A nanobody against a Desulfosporosinus zinc-binding protein

A phenylalanine surrounded by acidic side chains marks this site on a zinc-binding protein from Desulfosporosinus. All structures and outcomes here are computed, and none has been confirmed by experiment.

Target: MKIGIVACSGASNTGILTTKASLKALSKDENLGIVCAMGIPLGLENIVTNAKKHDKFIALNGCELQCATKALATIELKPDQNVVLTKDLNIAKNKNYDEETHLEEVVEFVLDAARSLKEE

Starting nanobody: EVQLAESGGGLVEPGGSLRLSCAASGRTSSIRKMGWGRQAPGKQRELVATISPSGKGFYVDSVKGRFTISRDNAKNTVYLQMNSLKPEDTAVYYCNALTLQPDGFFENSWGQGTQVTVSS

Here is the predicted structure of the unmutated complex.
């Protein structure tokens, strides 16, 4: 089973945190892959084709704008789990881009999400 | 939906201990994270401890080393062991559950709260 993570690359601590957490989770679960969030709405054929090779999707959004989720929607895909760090995990949004106070909690959440999707 | 019932609050002297319990009922299979928040008078509610499905606990700095979160999966119950209590720990403590909805979105549920008062 291949599980695609679509992360936010936004200009906030929570946006950067989605990418940092995705990379750490990827190193701990071989079923996880990173799907390029920018190439999908740009319609880049190689990126869209790669995205569609995944069986399940986790959208990891930094804030309620949900850019990762909206990116998937441009190719008519819905994430199997739609995570919003501010709303769902109560992580305050700010401009301290290198703050990692919540990093291990987000990594654990992503790993648990992947495990849950594999058990379906 | 998910219903949360807290117990174990009370009045305790500084340095004392309390153990809070939260029993979850209803659609408990949808729970992906549980935790404890607290709200002091005139302040916003803050999560102070969370626990993953695998039993890993995460804490804010102000309670780290003093509070321990744990769970009994068979009973769908989460505990908060509070040691070395301080007057600044005085608050209403709320059980929290994060549930995965059928559409892939998450929702936070909160219990009714249990009062913890630390005073001499």
């Amino acid at each position: 089973m291949k599980i695609g993570i679509v992360a936010c690359s936004g200009a906030s601590n929570t946006g950067i945190l989605t990418t940092k957490a995705s990379l750490k989770a990827l190193s701990k679960d071989e079923n996880l892959g990173i799907v390029c969030a920018m190439g999908i709405p740009l319609g880049l054929e190689n990126i869209v084709t790669n995205a569609k090779k995944h069986d399940k999707f986790i959208a990891l959004n930094g804030c309620e704008l949900q850019c990762a989720t909206k990116a998937l929607a441009t190719i008519e895909l819905k994430p199997d789990q739609n995570v919003v760090l501010t709303k769902d995990l109560n992580i305050a949004k700010n401009k301290n881009y290198d703050e990692e106070t919540h990093l291990e909690e987000v990594v654990e959440f992503v790993l648990d999400a992947a495990r849950s999707l594999k058990e379906e | 939906e998910v219903q949360l019932a807290e117990s174990g609050g009370g009045l305790v002297e500084p340095g004392g201990s309390l153990r809070l319990s939260c029993a979850a009922s209803g659609r408990t299979s949808s729970i992906r994270k549980m935790g404890w928040g607290r709200q002091a008078p005139g302040k916003q509610r803050e999560l102070v401890a969370t626990i993953s499905p695998s039993g890993k606990g995460f804490y804010v700095d102000s309670v780290k080393g003093r509070f321990t979160i744990s769970r009994d999966n068979a009973k769908n119950t989460v505990y908060l062991q509070m040691n070395s209590l301080k007057p600044e720990d005085t608050a209403v403590y709320y059980c929290n559950a994060l549930t995965l909805q059928p559409d892939g979105f998450f929702e936070n549920s909160w219990g009714q709260g249990t009062q913890v008062t630390v005073s001499s």

Numbering is sequential along each chain, with no antibody scheme, and every mutation is in the binder. The phenylalanine is target F109, on a helix with E104, E105, E108 and D112. The binder's CDR2 lies against those acids, while CDR3 reaches F109 and the target's Q81 to V83 strand, K87 and D88.

Once S52G and F106L are introduced, the predicted interaction weakens sharply relative to the starting design. In CDR2, G52 only grazes target E108, where serine rested. In CDR3, leucine keeps the phenylalanine's contacts with target V83, K87, D88 and F109 but loses Q81 and N82. Either loss could be responsible.

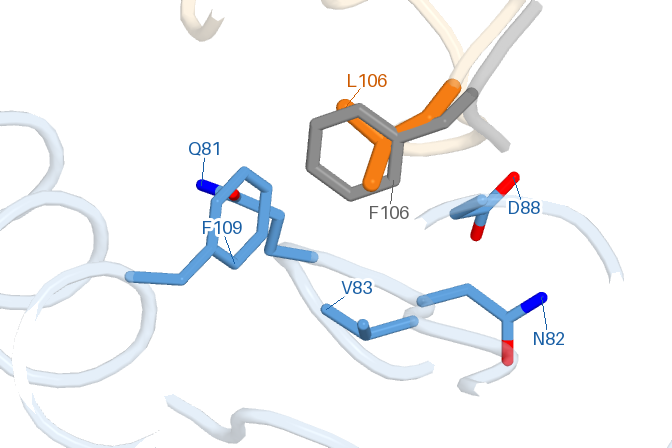
F106L beside target Q81, N82, V83, D88 and F109, with the old side chain gray, the new one orange and target residues blue. Throughout, dashed lines are the polar contacts of just the one model drawn; the description keeps to bonds found in a majority of the models.

For F58S, predicted affinity is far lower than for the starting design. The CDR2 ring lies across target E104, E105 and E108, probably covering their aliphatic stems, which serine is too small to do. The variant cannot be placed reliably on the target.

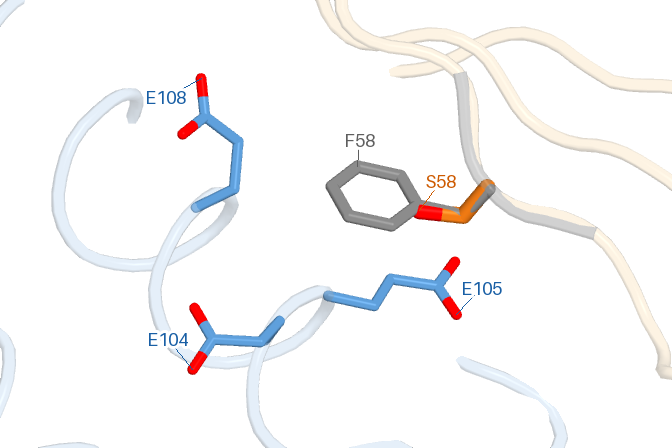
F58S laid onto the earlier design's pose, beside target E104, E105 and E108.

In predicted binding, P53L is improved. Proline in CDR2 simply rests against target D112, whereas leucine adds a backbone hydrogen bond, plausibly because it has the amide hydrogen that proline lacks. Binder D103 also gains a backbone bond to target K78. This becomes the best design so far.

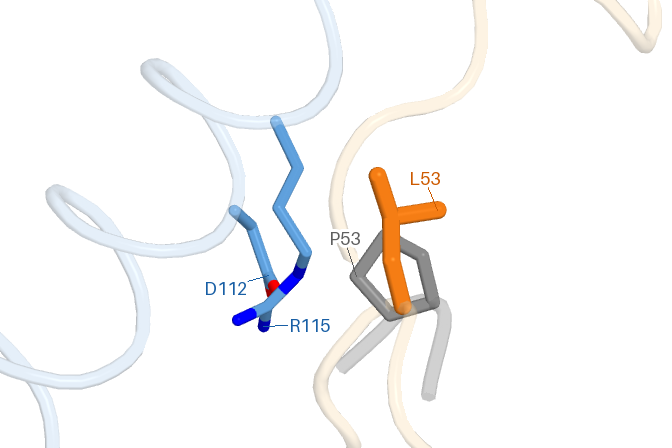
P53L beside target D112 and R115.

The S54D, L98Y, F106H candidate shows much poorer predicted binding. No dependable pose emerges, so only the old contacts offer clues. S54 in CDR2 bonds to target E108, which aspartate might repel, while L98 and F106 in CDR3 both meet target D88 and F109, where more polar side chains may fit badly.

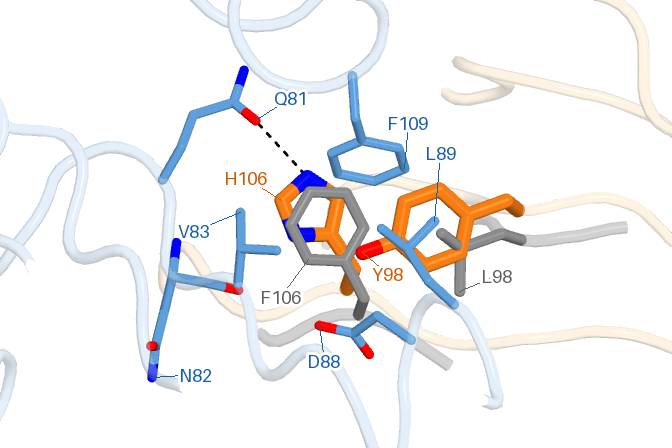
F106H and L98Y beside target Q81, N82, V83, D88, L89 and F109.

With L53R and N108W, the modelled interaction weakens greatly. Despite the acids nearby, arginine only brushes target D112, S116 and E119, giving up leucine's backbone bond. In CDR3, tryptophan keeps asparagine's hydrogen bond to the target's K87 backbone but drops the one to D88. Binder T50 also releases target E105.

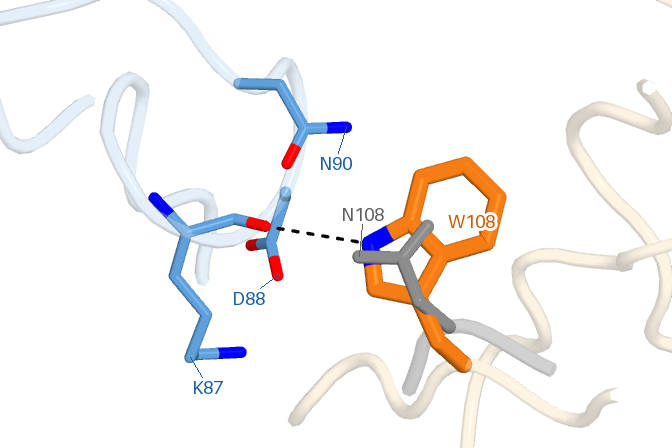
N108W beside target K87, D88 and N90.

For Q101L with F105N, both in CDR3, predicted affinity is higher than for the best design so far. Position 101 makes no lasting target contact either way. At 105, a ring leaning on target N82 becomes an amide that hydrogen-bonds to it, a plausible but unisolated source of the gain. Both mutations are carried forward.

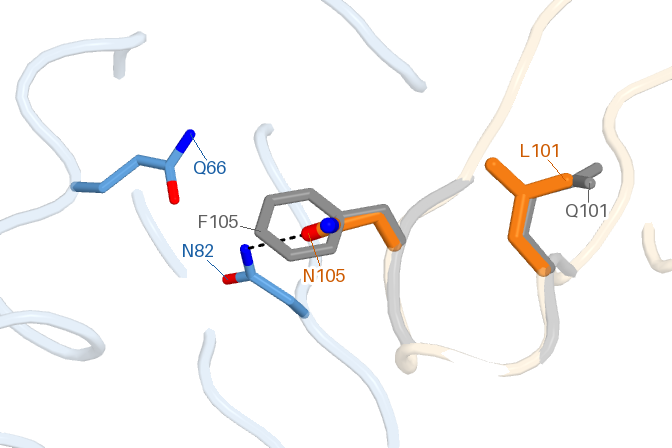
F105N and Q101L with target Q66 and N82.

Modelled binding of the L98N, N105L candidate is badly impaired. N98 bonds to the target's D88 backbone but abandons leucine's contact with F109, while L105 touches target N82 without the hydrogen bond. Binder K33 also leaves F109. The chemistry seems mismatched at both mutated positions.

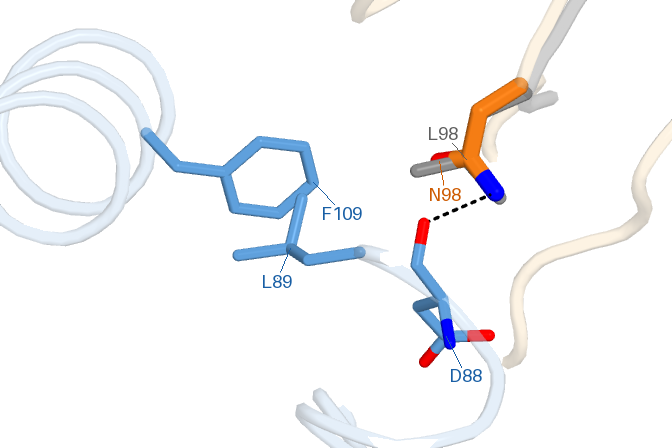
L98N beside target D88, L89 and F109.

The L53A, L100R, F106Y candidate shows essentially unchanged predicted binding. Alanine still touches target D112 but loses the backbone bond. In CDR3, R100 keeps leucine's contact with target Q81 and adds hydrogen bonds to the D80 backbone and S116, plus a salt bridge to E120. Tyrosine preserves the ring's contacts and bonds to Q81. Gains and losses may cancel, and none of these mutations is kept.

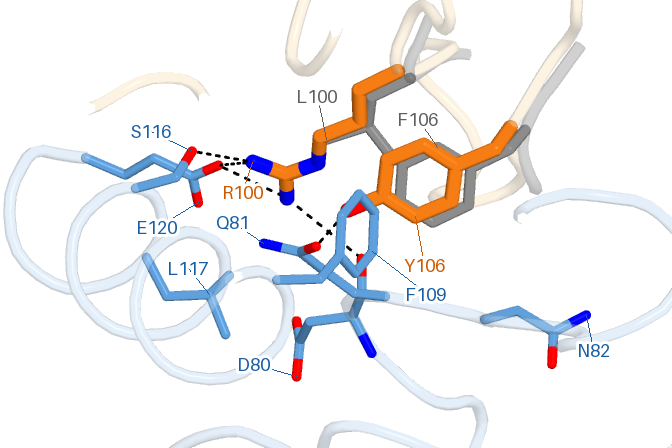
F106Y and L100R beside target D80, Q81, N82, F109, S116, L117 and E120.

Once K33R, M34N and L100R are introduced, the predicted interaction strengthens. In CDR1, R33 retains lysine's contact with target L89 and salt bridge to E105. It leaves F109 but bonds to N90 and the backbones of D88 and L89, as suits a guanidinium's multiple donors. Neighbouring position 34 stays off the interface. R100 again reaches target D80 and E120, and binder S54 now bonds to target D112. Credit cannot be divided, and all three mutations join the best design so far.

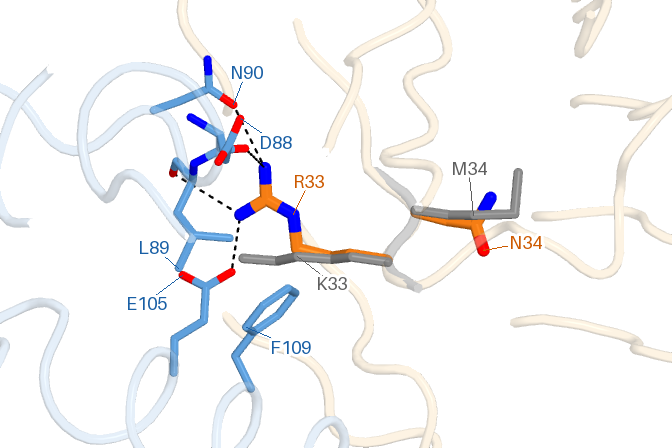
K33R and M34N with target D88, L89, N90, E105 and F109.

For T50G, G104D and F106L together, predicted affinity is lower. Glycine removes the CDR2 threonine's hydrogen bond to target E105, and L106 loses target N82. In CDR3, D104 keeps glycine's backbone pairing with N82 and adds contacts with target D80 and Q81, though it brings acid near acid. Binder R33 and framework L47 both release target N90, suggesting a wider disturbance.

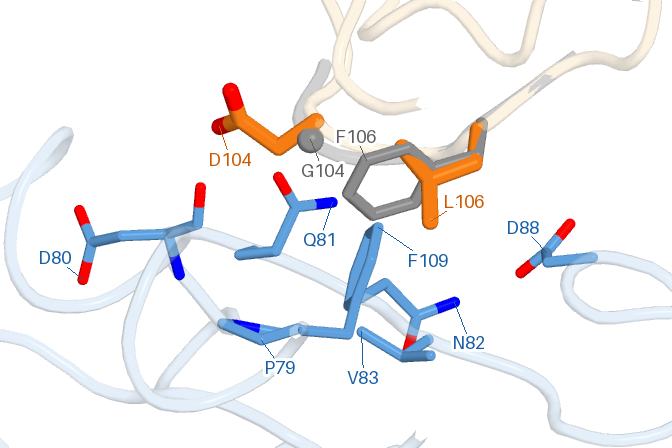
F106L and G104D beside target P79, D80, Q81, N82, V83, D88 and F109.

In predicted binding, the T50Y, S54H candidate is severely impaired. Tyrosine presses against target E105 without threonine's hydrogen bond, and binder R33 loses its bond to target N90. Histidine keeps serine's bond to target D112 and adds one to R115. The recurring loss at E105 is suspicious, but histidine's bulk could also contribute.

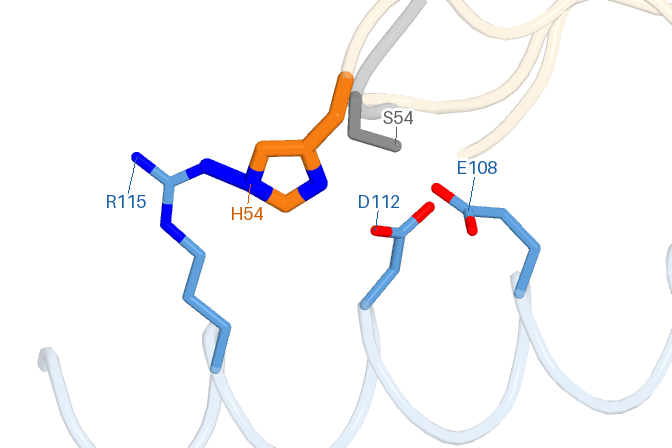
S54H beside target E108, D112 and R115.

The L53I, R100K candidate shows about the same predicted binding and is set aside. Isoleucine touches target D112 without the backbone bond, and lysine retains only target Q81, losing D80 and E120. The contacts do not explain this tolerance, which suggests that the lost bonds are not essential.

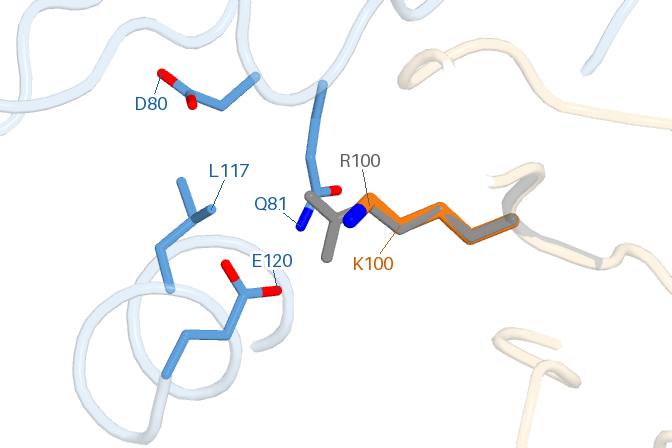
R100K beside target D80, Q81, L117 and E120.

With S52D, L53M and F106W, the computed interaction weakens markedly. Serine at 52 by now only skims target D112, and aspartate there puts negative charge close to target E108. Methionine loses the backbone bond to D112. Tryptophan bonds to target Q81 but gives up N82 and the backbone bond to K87. Repulsion and an oversized ring are both plausible causes.

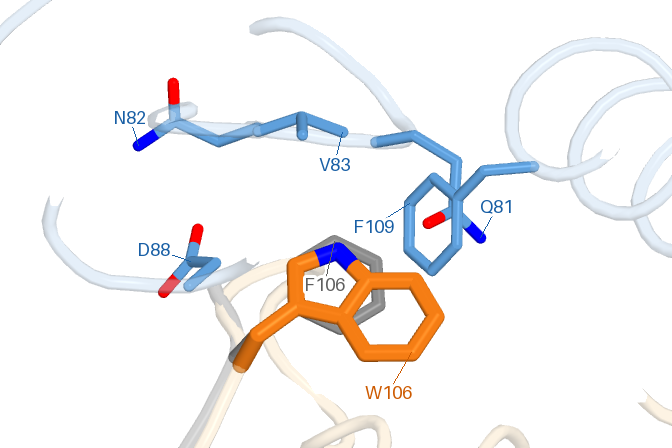
F106W beside target Q81, N82, V83, D88 and F109.

For D103G, predicted affinity is similar to that of the best design so far. This CDR3 aspartate only grazes target P79, and glycine makes equally faint contact with K78 and P79. The side chain appears dispensable, but the mutation is not adopted.

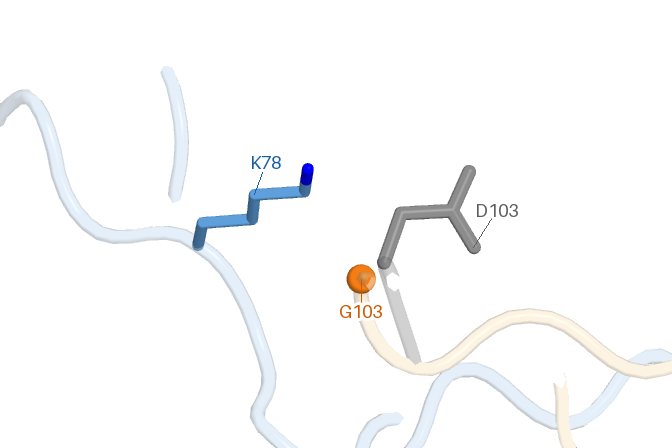
D103G near target K78.

Modelled binding of S52I is impaired. Isoleucine settles against target E108, but binder L53 no longer nestles against target D112 and binder S54 loses its bond there. The branched side chain probably displaces CDR2, and a new salt bridge from binder K56 to E108 does not compensate.

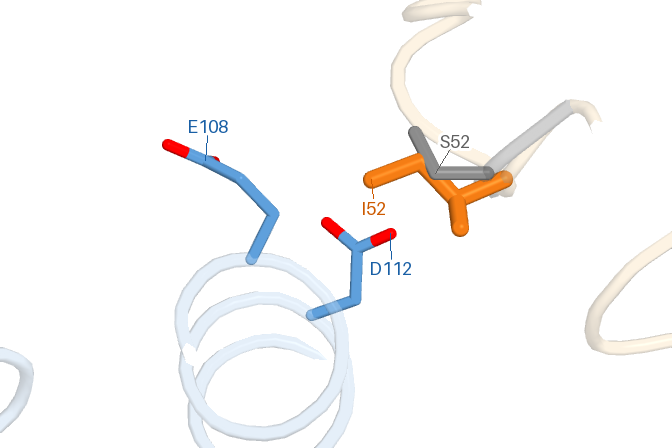
S52I beside target E108 and D112.

The L98R candidate shows far poorer predicted binding. Leucine's contacts with target D88 and F109 give way to a complex with no trustworthy pose. Even with an acid close by, this spot appears to need a compact hydrophobic residue, consistent with the tyrosine and asparagine candidates.

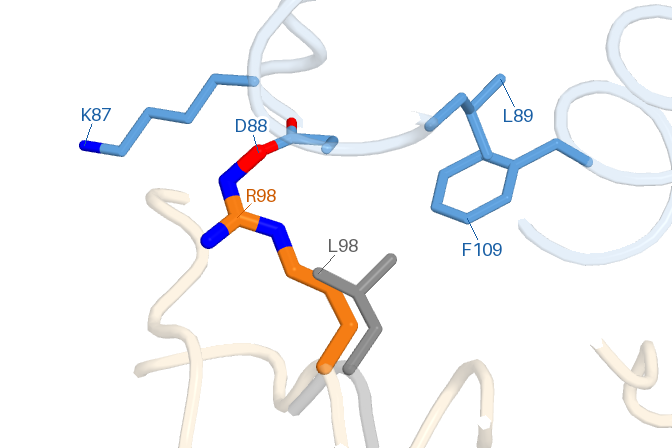
L98R beside target K87, D88, L89 and F109.

The best design overall carries K33R, M34N, P53L, L100R, Q101L and F105N. Its interface is modelled with confidence, and its predicted binding is far better than at the start.

Final nanobody: EVQLAESGGGLVEPGGSLRLSCAASGRTSSIRRNGWGRQAPGKQRELVATISLSGKGFYVDSVKGRFTISRDNAKNTVYLQMNSLKPEDTAVYYCNALTRLPDGNFENSWGQGTQVTVSS

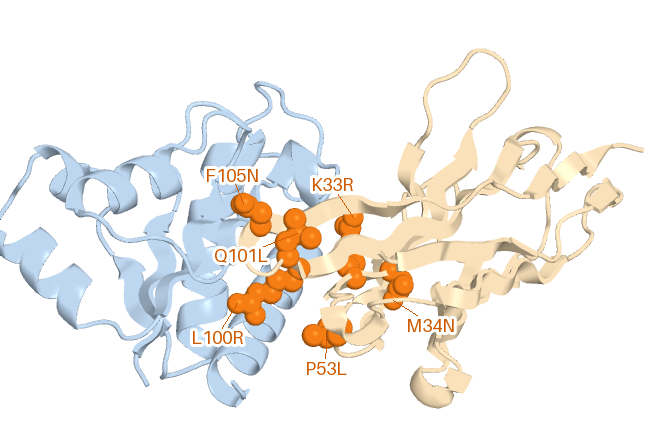
The final complex, with the target pale blue, the binder pale orange and side chains that differ from the start as orange spheres.

The predictions favor hydrophobic anchors edged with hydrogen bonds. Binder L98 and F106 cover target F109 and D88, and F58 spans the helix's glutamates. The evidence is clearest at 58 and 98, where single mutations to serine and arginine, respectively, are very costly. Position 106 never changes alone, but only phenylalanine and tyrosine appear in designs that hold up.

Around these anchors, the favored binder has R33 reaching target D88 to N90 and E105, T50 bonding to E105, and L53 and a small S54 at D112, though alanine or isoleucine at 53 is tolerated in combination. G104 and N105 pair with target N82, N108 holds the backbone of K87 and D88, and a basic residue suits 100. The predictions argue against bulk at 52, acids in CDR2 facing the acidic helix, and trading a hydrophobic anchor for a polar or charged side chain.